Q: We begin with two sequences. The target is a ribokinase-type sugar kinase from Gammaproteobacteria: MSKVFTIGEILVEIMASKIGQPFDQPGIWNGPYPSGAPAIFIDQVTRLGVPCGIISCVGNDGFGDINIHRLAADGVDIRGISVLPLEATGSAFVTYHNSGDRDFIFNIKNAACGKLSAQHVDENILKDLYPFSYYGLFPVFVSYGRRQ
The starting design is a 94-residue minibinder: MIKIPPTPDYNPQVLILPTDEDNTYLIVIALEFLKRKYSKEETEEIFKKIAEEAIKLYKKETGLELVPVSVKTSEWEGTSEGMTVAVLTARVKN

Modelled complex:
């Protein structure tokens, strides 16, 4: 049976409570919300009955926990998620303008998701992966499992 | 891989996957909305157009004509991200 994998960042989003709220003033923020475009994609595909997994890194923290819980509850194969004890889970702080445009402060490169490398990829997961799509923001792979 | 160009309002990604059943394929469409959330009706029409274009391109590249037999859709309700996914089951026309 084919299984769809992605490799990419897992984040939380933390959102300004008001339109026009600036980053440089104290304010009220809502969150954390599970996020990361690869994680959102793979979660939705799994919920539609396609077997999926994700290869990523999170921190040993509540932001990592909320993401792992959401993905596991929806049936995503989470065995490819590494929990990094010395890193925080990635995050995005979001503000909105009246136009609907968004501004971000990202913690990605300096967070667990920014440390993802070959050493975090389990060889047993990789041995049957084939690149199927690699464009846009994140790669997608397919595992064509053994026929029985 | 099927490449369908983005518009100012959304960025589609399309996968066409073989299954364990001969002549049965999955068409997975991820539709990332860039500025606003579309209605369910608008989203369904967009998926139909993307699927038709993807099938056309797939036939040009592979010679296989895929005929959809079912569709399922799902929505992501994140506050800053607007992504909706469809999975179509399709069969090869003989």
């Amino acid at each position: 049976m084919s299984k769809v994998f992605t490799i990419g960042e897992i984040l939380v989003e933390i959102m300004a409570s008001k339109i026009g709220q600036p980053f440089d003033q104290p304010g009220i923020w809502n969150g954390p919300y599970p996020s990361g475009a690869p994680a959102i994609f793979i979660d939705q595909v799994t919920r539609l009955g396609v077997p999926c997994g994700i290869i990523s890194c999170v921190g040993n923290d509540g932001f990592g926990d909320i993401n792992i819980h959401r993905l596991a509850a929806d049936g995503v194969d989470i065995r490819g998620i590494s929990v990094l004890p010395l890193e925080a889970t990635g995050s995005a702080f979001v503000t909105y303008h009246n136009s609907g445009d968004r501004d971000f402060i990202f913690n990605i490169k300096n967070a667990a998701c920014g440390k993802l490398s070959a050493q975090h990829v389990d060889e047993n997961i990789l041995k049957d992966l084939y690149p199927f799509s690699y464009y846009g923001l994140f790669p997608v792979f397919v595992s064509y499992g053994r026929r029985q | 891989m099927i490449k369908i160009p983005p518009t100012p309002d959304y960025n589609p990604q399309v996968l066409i996957l073989p299954t364990d059943e001969d002549n049965t394929y999955l068409i997975v469409i991820a539709l990332e909305f860039l500025k606003r959330k579309y209605s369910k009706e608008e989203t369904e029409e967009i998926f139909k157009k993307i699927a038709e274009e993807a099938i056309k391109l797939y036939k040009k590249e592979t010679g296989l004509e895929l005929v959809p037999v079912s569709v399922k859709t799902s929505e992501w309700e994140g506050t800053s991200e607007g992504m909706t996914v469809a999975v179509l089951t399709a069969r090869v026309k003989n």
Where do they meet?

A: The binder's strands cover a largely nonpolar surface. One part is helical, including the target's Ile40, Phe41, Gln44 and Leu48, and another runs from its Phe132 to Tyr144. A binder loop also reaches the target's Glu13 and Arg102. Every structure and every effect on binding here is computed, not measured.

Q: For the opening round, how does the binder's Met1Gly/Glu81Ile variant compare with the start?

A: It is predicted to bind more tightly, and becomes the running best. Loop residue Glu81 sits near the target's Glu13, where like charges would repel. Isoleucine removes that charge, keeps contact with the target's Ile40 and adds Gly36 and Ala37. Gly1 gives up methionine's contact with the target's Ser133. Position 81 is the likelier source of the gain, but neither mutation is tried alone.

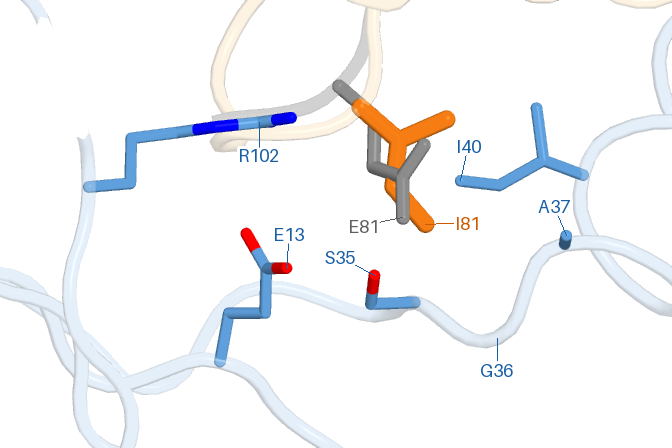
Glu81Ile is shown near the target's Glu13, Gly36, Ala37 and Ile40, with the old side chain gray, the new one orange and target residues blue. Each close-up shows one of several predicted models, with close polar atoms joined by dashes; only those that persist from model to model count as bonds in the text.

Q: Is Ile4Val/Leu34Phe bad news for binding?

A: No, the predicted news is neutral, and the running best stays. Both are loop positions. Val4 gains a backbone hydrogen bond to the target's Tyr135, while Phe34 loses the one leucine makes to the target's Arg102. The two may offset each other, or neither may matter much.

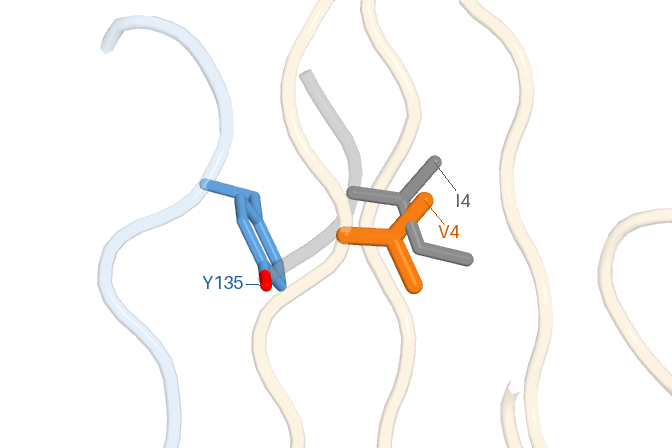
Ile4Val is shown with the target's Tyr135.

Q: Tell me plainly whether Pro18Tyr/Asp20Glu helps or harms.

A: Neither, by prediction, so it is set aside. In the first strand, Tyr18 keeps proline's backbone hydrogen bond to the target's Ser2 but loses its contact with Tyr144. In the following loop, Glu20 gives up aspartate's hydrogen bond to the backbone of the target's Met1. Those lost contacts seem dispensable.

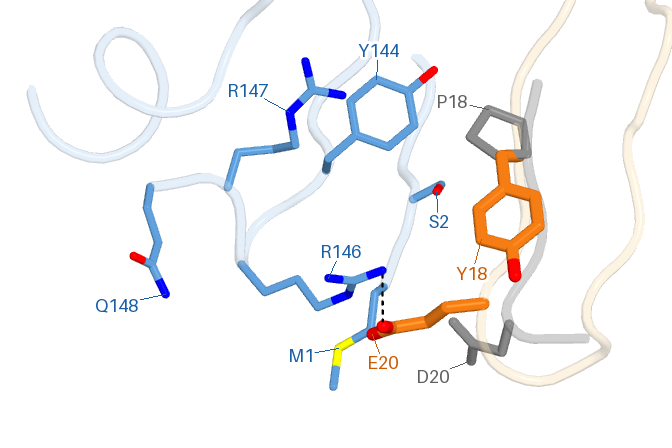
Pro18Tyr and Asp20Glu are shown with the target's Met1, Ser2, Tyr144 and Arg146.

Q: Describe how Asp20Trp/Met83Ile binds relative to the running best.

A: More weakly, in the prediction, and it is dropped. Trp20 lies against the target's Met1, Gly145 and Arg146, without aspartate's hydrogen bond. In the fourth strand, Met83 rests on the target's Ile40 and Phe41, whereas the shorter, branched isoleucine meets Ala37 instead. Losing that hydrophobic fit is a plausible cause, though tryptophan may contribute.

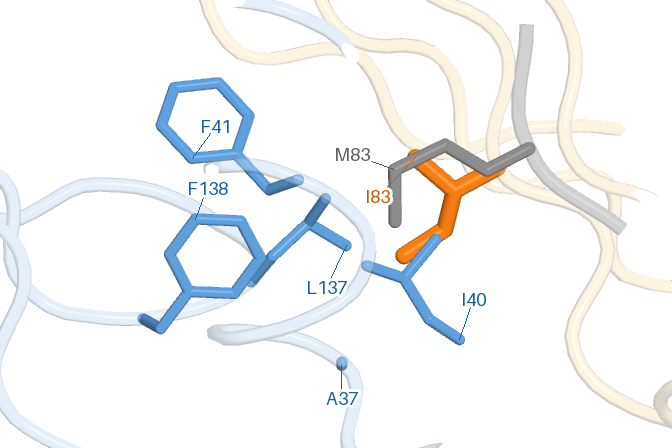
Met83Ile is shown with the target's Ala37, Ile40 and Phe41.

Q: Would binding suffer with Glu32Arg/Val87Ile?

A: No, it is expected to stay level, and the running best stands. In the second strand, Glu32 only grazes the target's Ala37, while arginine reaches the target's Leu137. In the fourth, Ile87 meets the target's Leu48 and Val50 just as valine does, so the extra carbon appears tolerated.

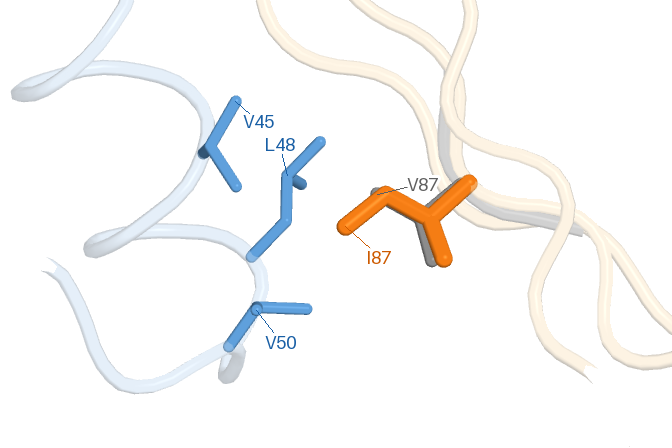
Val87Ile is shown with the target's Val45, Leu48 and Val50.

Q: Does Met83Gln/Val87Ala help or harm?

A: It harms predicted binding and is not kept. Gln83 still touches the target's Ile40 and Phe41 and adds a hydrogen bond to the backbone of Ala37, but it sets a polar amide against greasy side chains. Ala87 retains the target's Leu48 and loses Val50. The binder's Ser74 also loses its hydrogen bond to the target's Gln44. Poorer hydrophobic coverage could explain this, with either mutation responsible.

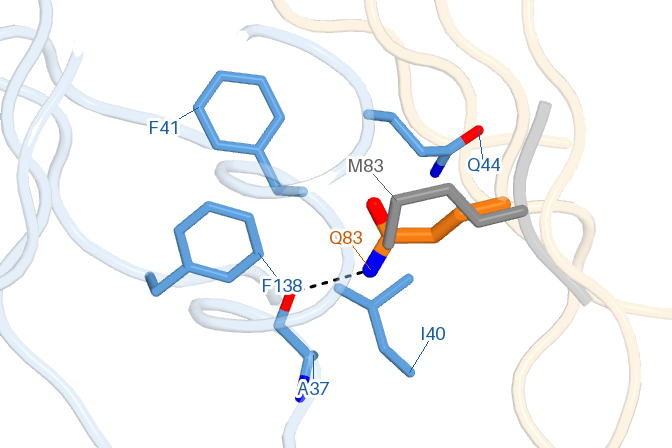
Met83Gln is shown with the target's Ala37, Ile40 and Phe41.

Q: How does Thr79Ser measure up to the running best?

A: It is modelled to bind about equally, so threonine stays. In its loop, Thr79 leans on the target's Glu13 and Tyr33. Serine, a methyl group smaller, trades those contacts for a hydrogen bond to that glutamate, apparently an even exchange.

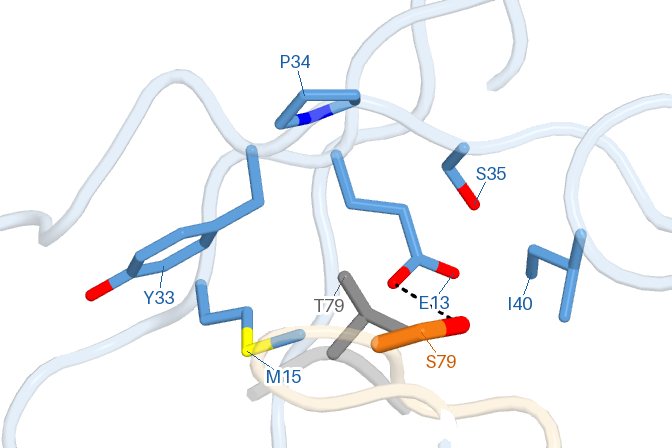
Thr79Ser is shown with the target's Glu13 and Tyr33.

Q: Is Asp20Glu/Thr73Ser a setback?

A: No, it is predicted to be neutral, and neither mutation is adopted. The longer Glu20 again loses the hydrogen bond to the target's Met1, further suggesting that this bond contributes little. Position 73, in the third strand, only brushes the target's Leu48 with either side chain.

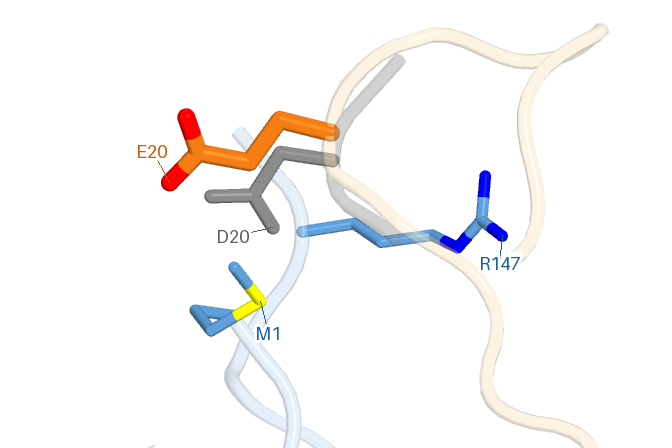
Asp20Glu is shown with the target's Met1 and Arg147.

Q: Plainly, is Glu32Gln a help or a harm?

A: Neither, as computed, and the running best holds. Like glutamate, glutamine hardly reaches the target's Ala37. The binder's Gln13 picks up contacts with the target's Tyr135 and Phe138, without evident benefit. Removing the charge at position 32 does not seem to be enough.

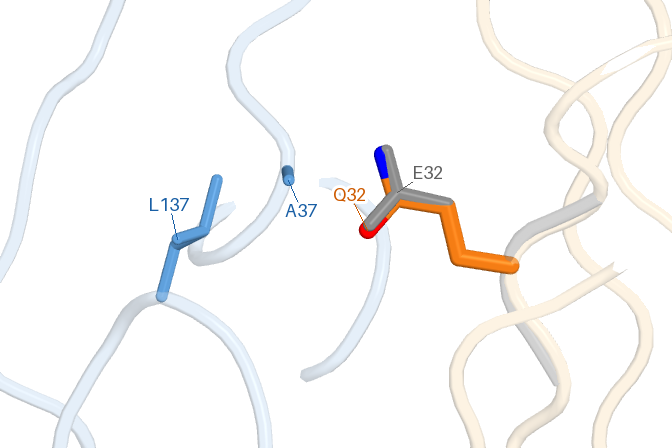
Glu32Gln is shown with the target's Ala37 and Leu137.

Q: Describe the binding of Pro12Asn/Glu32Leu against the running best.

A: It is predicted to be tighter, and this becomes the running best. Leu32 settles against the target's Leu137, pairing two nonpolar side chains. Arginine reaches that residue too without a gain, so hydrophobic character may matter more than mere contact. In the first strand, Pro12 skims the target's Tyr135, and asparagine lightly touches Gly136 and Leu137 as well. Replacing proline also frees the backbone, so the credit cannot be assigned to leucine alone.

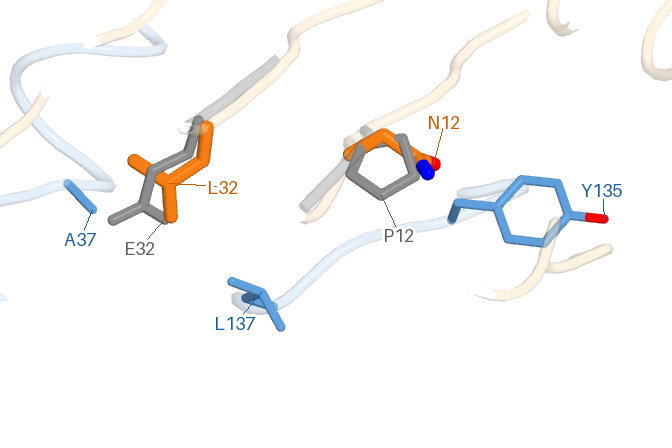
Pro12Asn and Glu32Leu are shown with the target's Ala37, Tyr135 and Leu137.

Q: Does Gln13Glu/Ser74Gly spell trouble?

A: Yes, predicted binding suffers, and both are discarded. In the first strand, Gln13 touches the target's Phe41, Gly136 and Val140 and hydrogen bonds to Ser133 and the backbone of Leu137. Glutamate keeps those bonds but loses the Phe41 contact, and it brings a charge into mostly nonpolar surroundings. In the third strand, Gly74 lacks serine's hydrogen bond to the target's Gln44 and its snug contact with Leu48. Either change could be costly.

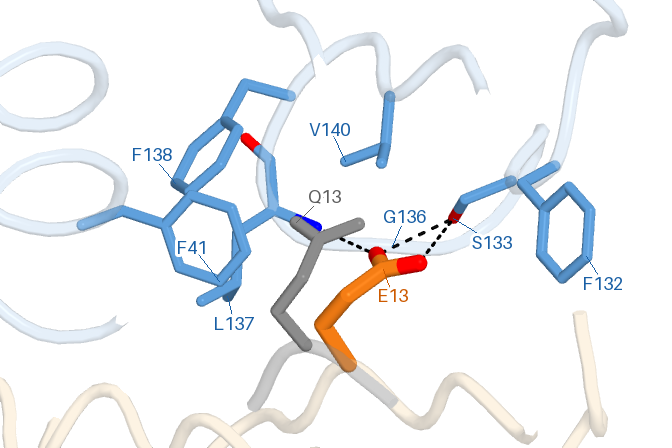
Gln13Glu is shown with the target's Phe41, Ser133, Leu137 and Val140.

Q: Tell me whether Thr79Gly helps or harms.

A: Neither, really, in the prediction, so Thr79 remains. Glycine has only faint contact with the target's Glu13, Met15 and Tyr33. Since serine is neutral too, this side chain probably carries little of the interface.

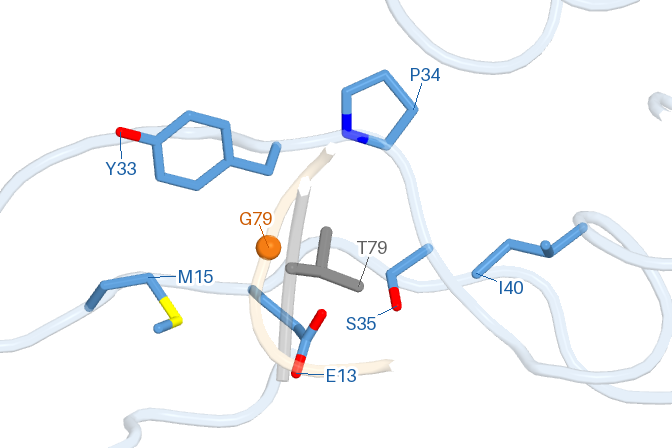
Thr79Gly is shown with the target's Glu13, Met15 and Tyr33.

Q: Where does Ala30Phe/Gly78Val stand beside the running best?

A: It is expected to bind more weakly, and is left behind. In the second strand, Phe30 keeps alanine's contact with the target's Phe41 and adds Phe138. Val78 presses on the target's Tyr33, which glycine scarcely reaches. Yet the binder's Gln13 loses the target's Phe41, and its Leu17 loses the target's Val4. The large ring may crowd its neighbours, or valine may strain a loop that suits glycine.

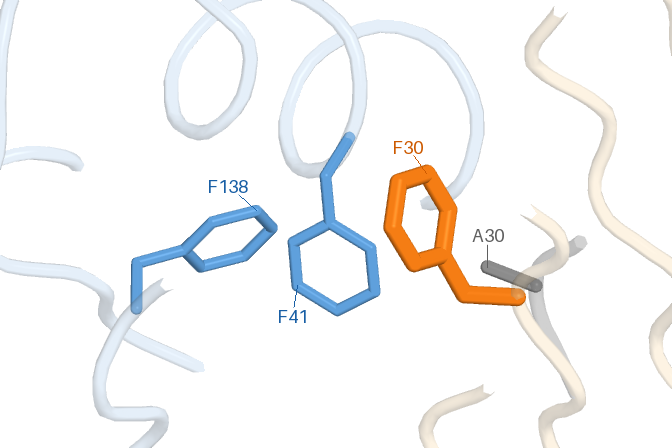
Ala30Phe is shown with the target's Phe41 and Phe138.

Q: Is Gln13Ile bad news?

A: No, good news: predicted binding rises, making this the running best. Isoleucine gives up glutamine's hydrogen bonds to the target's Ser133 and Leu137 and nestles among its Phe41, Tyr134, Leu137, Phe138 and Val140. Next door, the binder's Val14 gains a backbone hydrogen bond to the target's Tyr134. This mutation is made alone, so the gain is its own. The pocket apparently prefers hydrophobic filling to a polar side chain.

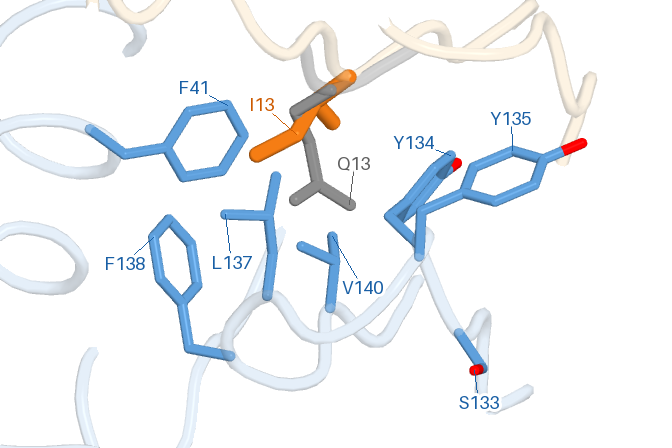
Gln13Ile is shown with the target's Phe41, Tyr134, Leu137, Phe138 and Val140.

Q: Help or harm from Glu75Leu?

A: Neither is predicted, and glutamate stays. This third-strand position has only glancing contact with the target's Gln44 before and after. A greasier side chain presumably offers little when it has nothing to bury itself against.

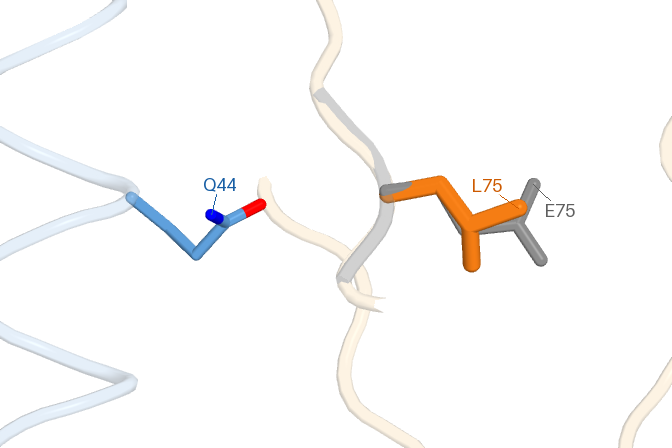
Glu75Leu is shown with the target's Gln44.

Q: Which design is best overall?

A: The one carrying Met1Gly/Pro12Asn/Gln13Ile/Glu32Leu/Glu81Ile. It is predicted to bind far better than the start, with a confidently modelled interface. Its sequence is: GIKIPPTPDYNNIVLILPTDEDNTYLIVIALLFLKRKYSKEETEEIFKKIAEEAIKLYKKETGLELVPVSVKTSEWEGTSIGMTVAVLTARVKN

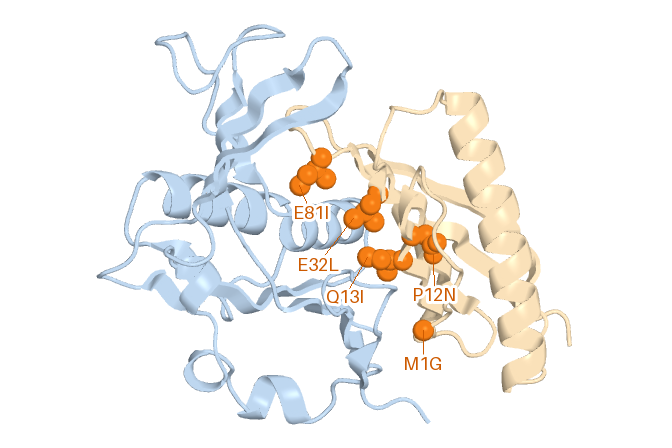
The whole final complex is shown with the target pale blue, the binder pale orange and the side chains that differ from the start as orange spheres.

Q: What does this target want from a binder?

A: The predictions favor well-fitted nonpolar side chains. The clearest case is isoleucine at binder position 13, in the pocket around the target's Phe41, Leu137 and Phe138. Leu32 against the target's Leu137, and Ile81 against its Ala37 and Ile40, fit the same theme, though each arrives with another mutation.

They also favor keeping the binder's Met83 over the target's Ile40 and Phe41, valine or isoleucine at 87 against the target's Leu48 and Val50, and Ser74 beside the target's Gln44. The binder's Leu15, Leu17, Trp76 and Val85 add nonpolar contact, and its Ser80 hydrogen bonds to the target's Glu13, but these go untested. Binder positions 20, 75 and 79 tolerate at least some substitutions.

On the evidence of paired mutations, the predictions discourage negative charge at binder positions 13 and 81, isoleucine or glutamine at 83, trimming 74 or 87, and extra bulk at 30 or 78.